# Substitutions in a minibinder against a DUF937 domain-containing protein

The target was a DUF937 domain-containing protein from Hyphomicrobiales, or possibly one domain of it, with the sequence: MGFLDSLQSALQGGQQGGGSNPLADALASVGGYQGVLAMLQKSGLGDRVESWLSTNSANLPIAPDEIKAALGDPHLQQLASQFGIPLDQVAGVLAQHLPAAVDQASPDGVLTTRSS

Its site comprised a hydrophobic N-terminal helix (Phe3, Leu7, Ala10, Leu11), a helical stretch from Pro22 to Ala26, the loop from Gly84 to Pro86, and neighbouring helical residues including Gln82, Gln89, Gln96 and His97.

The starting design was a helical minibinder of 93 residues: SRARRRLYDSFERQLNDAERYVNGLLRAESRPAARAELLLLRRMVDNMQRSLAAARRSPGGDVPAFARDMEQRMALVIYLLAPFLRRAARRAQ

Co-folded model of the target and the binder:
Amino acid sequence: MGFLDSLQSALQGGQQGGGSNPLADALASVGGYQGVLAMLQKSGLGDRVESWLSTNSANLPIAPDEIKAALGDPHLQQLASQFGIPLDQVAGVLAQHLPAAVDQASPDGVLTTRSS
Amino acid sequence: SRARRRLYDSFERQLNDAERYVNGLLRAESRPAARAELLLLRRMVDNMQRSLAAARRSPGGDVPAFARDMEQRMALVIYLLAPFLRRAARRAQ
Repeated sequence: MGFLDSLQSALQGGQQGGGSNPLADALASVGGYQGVLAMLQKSGLGDRVESWLSTNSANLPIAPDEIKAALGDPHLQQLASQFGIPLDQVAGVLAQHLPAAVDQASPDGVLTTRSS
Repeated sequence: SRARRRLYDSFERQLNDAERYVNGLLRAESRPAARAELLLLRRMVDNMQRSLAAARRSPGGDVPAFARDMEQRMALVIYLLAPFLRRAARRAQ
């Protein structure tokens, strides 16, 4: 199994299965997408969360500093270990990828990680 | 053990492929934000390579836990890299 085979599978979207995906798996220690979104909402970023969950609105951006404030250093440290990068770069990864990832995980406006 | 060594060799090959692919994308990318993300991806690969080297020198480690961690981190790298490939495919039309 080579790197390119895995990459081509990801490009076809074959790795998308409900609420389970690599970013969600990396966030498991902080409660997955649902845990991260809850922390963002408590920090006053509910408008961003709503835009990402909506099927008909453009995803509002989020800054790395807003991620840092919402999650705090203990959660960022856990994620840094999972991502294999320094703590100060975790927020950048999340800021860049979280909006689209949440949008993709909520095709009907509801996170698929709650399916039974 | 032979099974442990084969597993780690497989991770090493995948990480070497990932490194080459990221470096190739960096050579072709001029947009500052995209370059910053590719450099982050390169750092993720580099850290995994360091973790693998450490694991090879620590024979008493928990191989199944390490393998799960490496597989999850590799899947994350692939997930974050895929948009660059989708963009490249669109530009080739």

Each step modified the template, meaning the best design so far. All structures and all gains or losses in binding came from computation, and none was checked by experiment.

## Aspartate 17 to leucine

Changing aspartate 17 to leucine was predicted to be tolerated, and the template was kept. In the first helix, leucine preserved the contact with target Phe3 and also reached Leu4, without evident benefit.

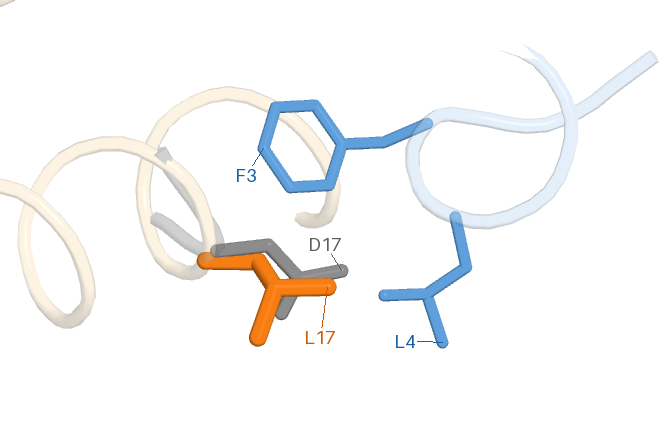
Aspartate 17 to leucine beside target Phe3 and Leu4, with the old side chain gray, the new one orange and target residues blue. Dashes in these pictures mark polar contacts in a single prediction; the text counts only contacts that most of the models share.

## Arginine 86 to glutamine

Arginine 86 to glutamine scored level with the template and was not adopted. This third-helix arginine had hydrogen-bonded to the backbone of target Ala10 and rested against Leu11. Glutamine made no lasting contact, suggesting that these interactions were dispensable.

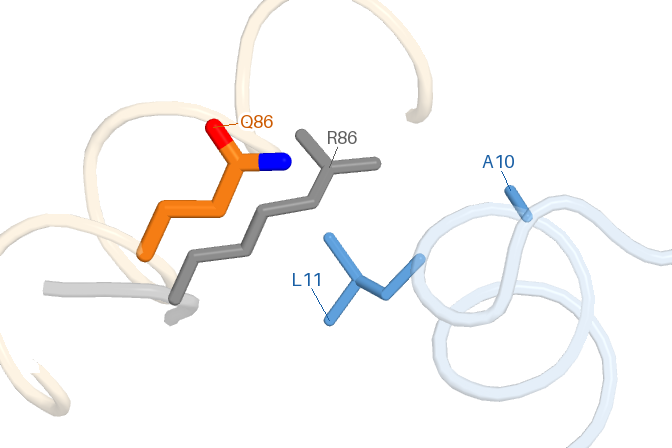
Arginine 86 to glutamine, with target Ala10 and Leu11.

## Leucine 40 to isoleucine and glutamine 72 to isoleucine

Together, leucine 40 to isoleucine and glutamine 72 to isoleucine were predicted to stabilize the complex greatly, giving a new template. In the second helix, Ile40 retained target Ile85 and Gln89 but lost Val93. In the third, Gln72 had only grazed target Gln82, whereas Ile72 lay against Asp25 and Ala26.

Binder Arg43 also reached target Ile85, and binder Arg73 gained a hydrogen bond to the backbone of target Gln82, while binder Asn47 lost its bond to target Gly84. The helices may have seated better, but neither substitution could be credited alone.

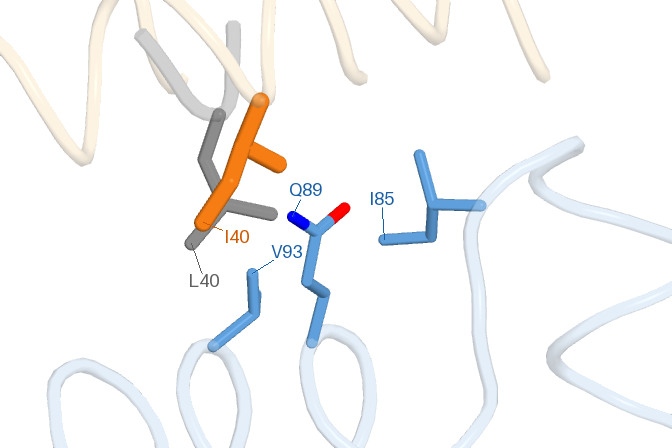
Leucine 40 to isoleucine, with target Ile85, Gln89 and Val93.

## Alanine 18 to threonine

Alanine 18 to threonine weakened predicted binding and was discarded. Both residues touched target Phe3 from the first helix, but binder Tyr21 lost target Leu7 and binder Met74 lost Phe3. The larger, branched side chain probably disturbed this hydrophobic cluster.

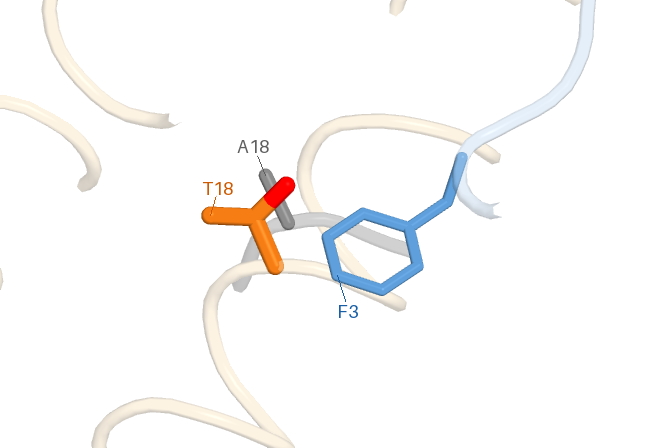
Alanine 18 to threonine, with target Phe3.

## Tyrosine 79 to glutamine

Tyrosine 79 to glutamine was predicted to be severely damaging and was rejected. The third-helix tyrosine had lain against target Gln15 and Pro22, and aromatic rings generally pair well with proline. The variant could not be placed reliably on the target, so its contacts remained unknown.

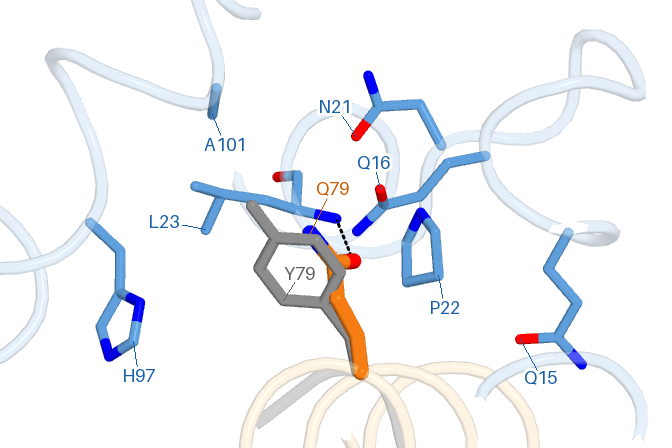
Tyrosine 79 to glutamine, with target residues including Gln15, Pro22 and Leu23.

## Asparagine 47 to serine

Asparagine 47 to serine was predicted to be advantageous and entered the template. Both second-helix residues touched target Gly84. A smaller side chain may have fitted the loop more easily, although the contacts showed no difference.

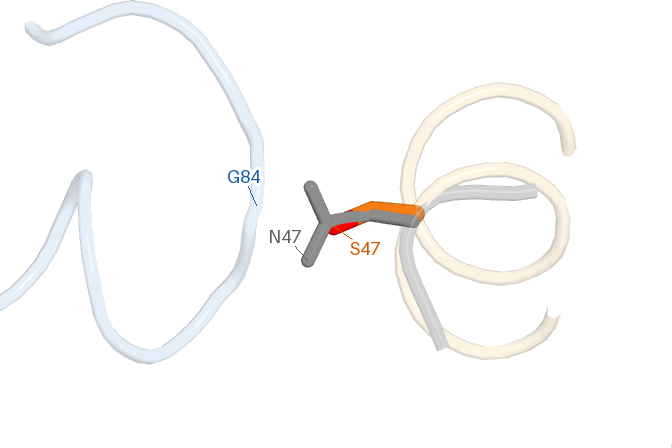
Asparagine 47 to serine, with target Gly84.

## Alanine 53 to arginine

Alanine 53 to arginine left predicted binding about unchanged and was not retained. Neither residue engaged the target steadily from this second-helix position, though binder Tyr21 lost contact with target Leu4.

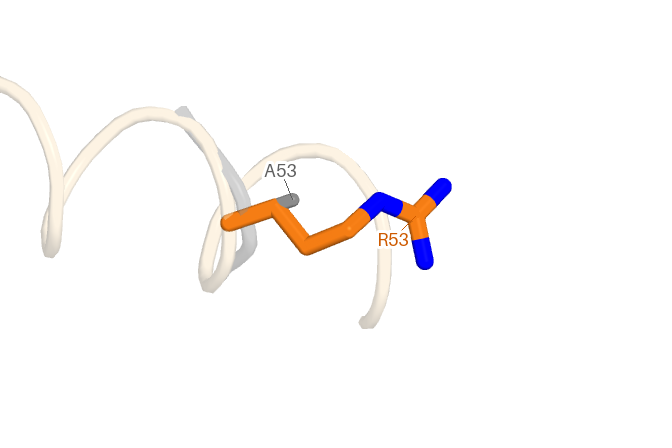
Alanine 53 to arginine, with no target residue near enough to show.

## Arginine 86 to isoleucine

Arginine 86 to isoleucine scored below the template and was dropped. Isoleucine still touched target Leu11 but lost the hydrogen bond to Ala10. Because glutamine had lost that bond without penalty, a hydrophobic, branched residue may simply have suited this position poorly.

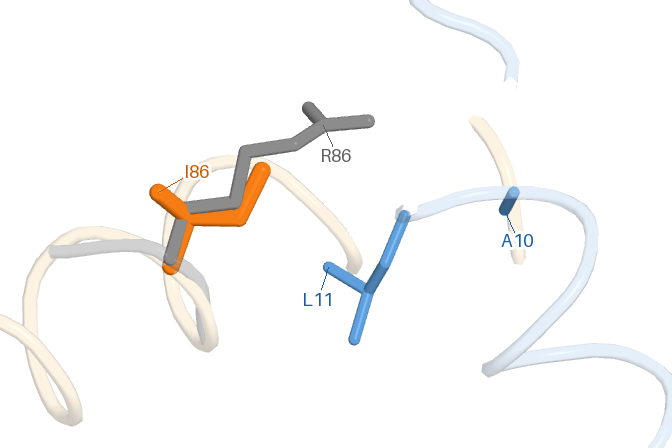
Arginine 86 to isoleucine, with target Ala10 and Leu11.

## Isoleucine 72 to threonine and arginine 87 to proline

Isoleucine 72 to threonine, combined with arginine 87 to proline, was predicted to be tolerated, leaving the template unchanged. Threonine, branched like isoleucine, maintained the contacts with target Asp25 and Ala26. Position 87, late in the third helix, had no persistent target contact in either form.

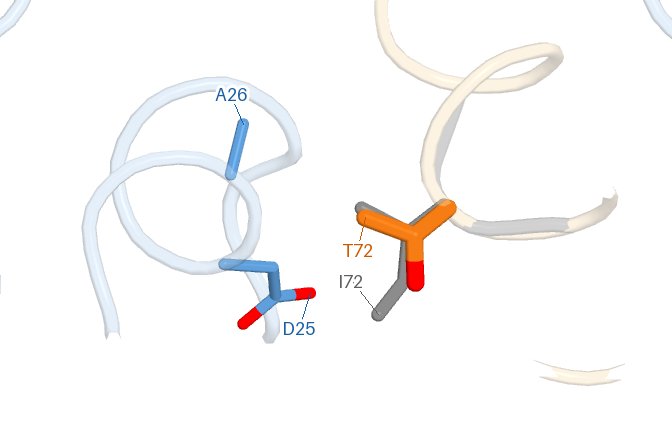
Isoleucine 72 to threonine, with target Asp25 and Ala26.

## Glutamate 37 to valine

Glutamate 37 to valine was predicted to destabilize the complex greatly and was rejected. The second-helix glutamate had hydrogen-bonded to target His97, whereas valine merely brushed Gln96. This polar patch appeared to need a longer, hydrogen-bonding partner.

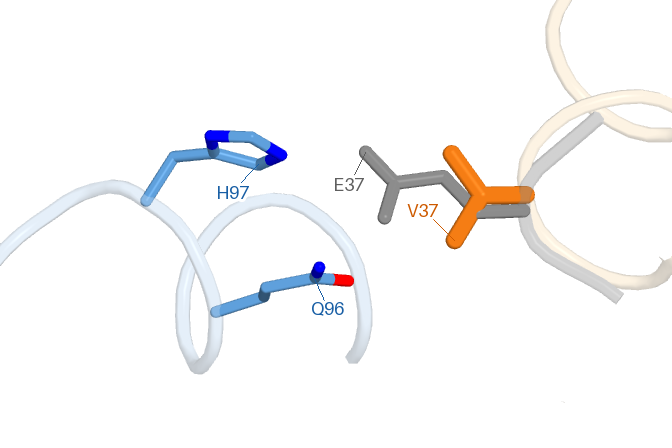
Glutamate 37 to valine, with target Gln96 and His97.

## Isoleucine 40 to asparagine

Isoleucine 40 to asparagine scored far below the template and was discarded. Asparagine hydrogen-bonded to target Gln89 but lost Ile85, and binder Arg43 lost target Pro86. The new bond apparently could not replace hydrophobic packing.

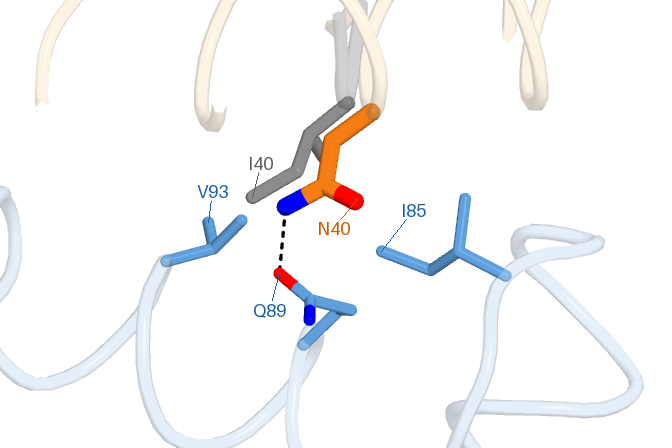
Isoleucine 40 to asparagine, with target Ile85, Gln89 and Val93.

## Proline 83 to alanine

Proline 83 to alanine made predicted binding stronger and was carried forward. Proline had made no stable target contact, and alanine only skimmed His97. Elsewhere, binder Leu81 gained target Leu7 while binder Met74 lost target Phe3. Proline interrupts helical hydrogen bonding, so its removal may have helped the third helix settle.

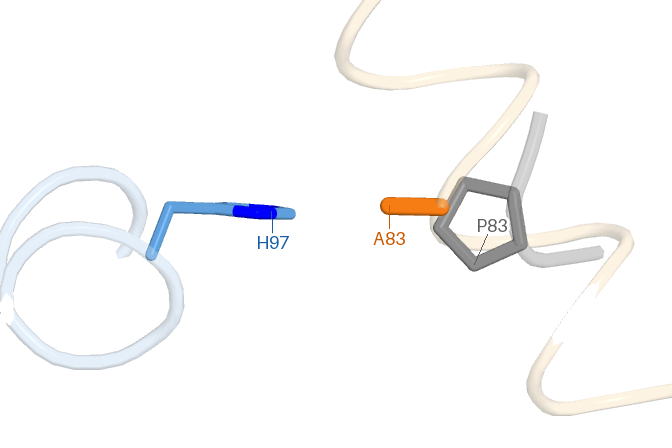
Proline 83 to alanine, with target His97.

## Arginine 73 to tyrosine

Arginine 73 to tyrosine was predicted to be highly damaging and was not kept. The hydrogen bond to the backbone of target Gln82 vanished, and tyrosine found no steady partner. The binder shifted, its Glu37, Arg43 and Leu80 losing target Gln96, Ile85 and Val93, respectively. Arg73 thus seemed to help fix the binding orientation.

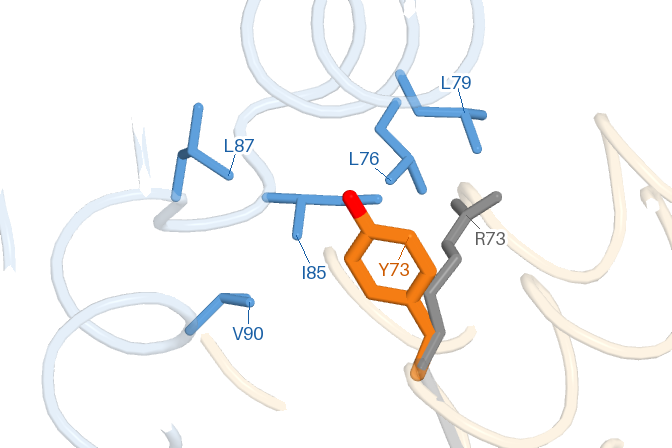
Arginine 73 to tyrosine, with the old binder overlaid on the new pose near target Leu76, Leu79, Ile85, Leu87 and Val90.

## Tyrosine 79 to alanine and leucine 85 to lysine

Pairing tyrosine 79 to alanine with leucine 85 to lysine weakened predicted binding, and neither was adopted. Ala79 still touched target Pro22, while Lys85, also in the third helix, kept target Leu11 but lost Leu7. Either the missing ring or a charge beside the hydrophobic helix could have been responsible.

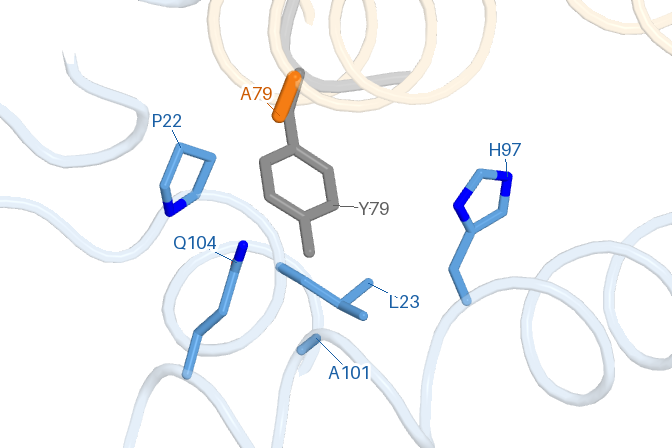
Tyrosine 79 to alanine, with target residues including Pro22, Leu23 and His97.

## Isoleucine 40 to serine

Isoleucine 40 to serine was predicted to destabilize the complex and was dropped. Serine lost target Ile85 and scarcely reached Gln89, although binder Arg43 gained a hydrogen bond to the latter. As with asparagine, lost hydrophobic contact was the likely cost.

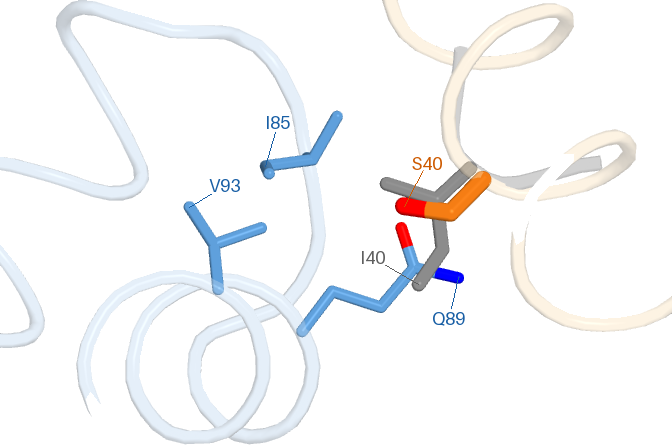
Isoleucine 40 to serine, with target Ile85, Gln89 and Val93.

## Arginine 43 to serine and alanine 82 to arginine

Arginine 43 to serine with alanine 82 to arginine scored far below the template and was rejected. In the second helix, packing against target Ile85 and Pro86 dwindled to glancing contact. In the third, Arg82 kept target Ala10 and Leu11 and hydrogen-bonded to the Ala10 backbone. Binder Arg86 lost its own bond there, and binder Leu76 lost target Ala26. The effects of the two substitutions could not be separated.

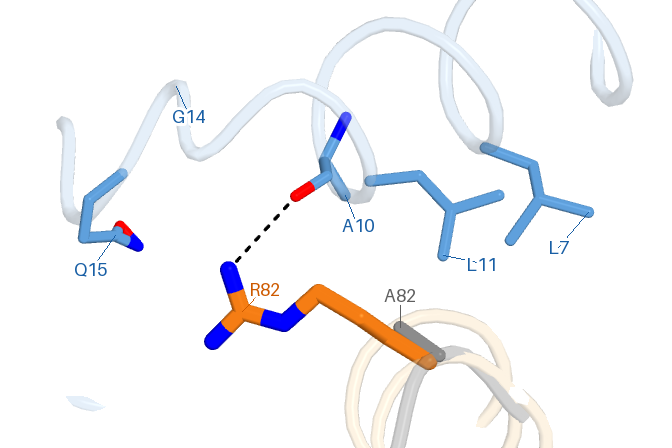
Alanine 82 to arginine, with target residues including Leu7, Ala10 and Leu11.

## Arginine 31 to aspartate

Arginine 31 to aspartate was predicted to be neutral, and the template stood. The charge reversal fell in a binder loop that had no sustained target contact before or after.

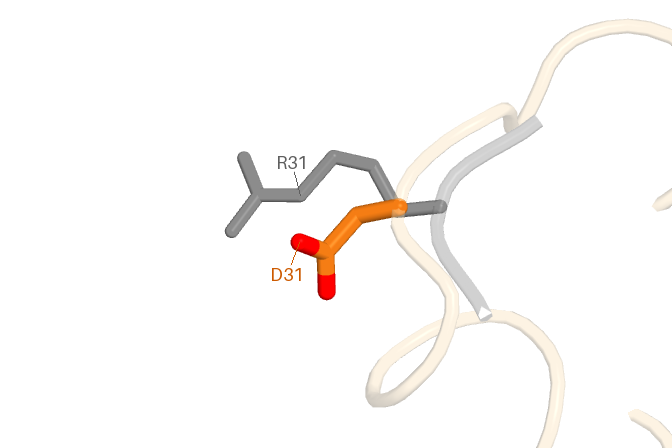
Arginine 31 to aspartate, with no target residue near enough to show.

## The design with Ile40, Ser47, Ile72 and Ala83

The best design carried these four substitutions and scored far above the start, with a confidently predicted interface. Its sequence was: SRARRRLYDSFERQLNDAERYVNGLLRAESRPAARAELLILRRMVDSMQRSLAAARRSPGGDVPAFARDMEIRMALVIYLLAAFLRRAARRAQ

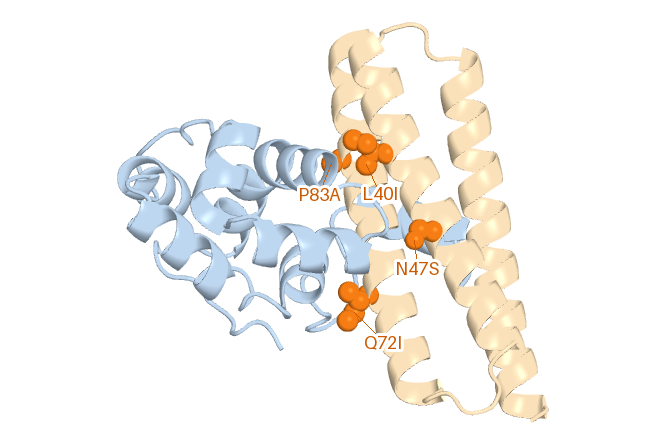
The final complex, with the target pale blue, the binder pale orange and side chains differing from the start as orange spheres.

The predictions favored a hydrophobic binder face, with Tyr21, Ile78, Leu81 and Leu85 covering the target's N-terminal helix and a small alanine at position 18. They also favored an aromatic residue at 79 against target Pro22 and an aliphatic one at 40 against target Ile85, flanked by binder Arg43 and a small serine at 47. Isoleucine or threonine at 72 could meet target Asp25 and Ala26. The polar anchors appeared to be binder Glu37, facing target Gln96 and His97, and binder Arg73, reaching the backbone of target Gln82.

On the binder, the predictions disfavored short polar residues at 40, threonine at 18, valine at 37, tyrosine at 73, glutamine at 79, proline at 83 and isoleucine at 86. Alanine at 79 with lysine at 85, and serine at 43 with arginine at 82, were disfavored as pairs.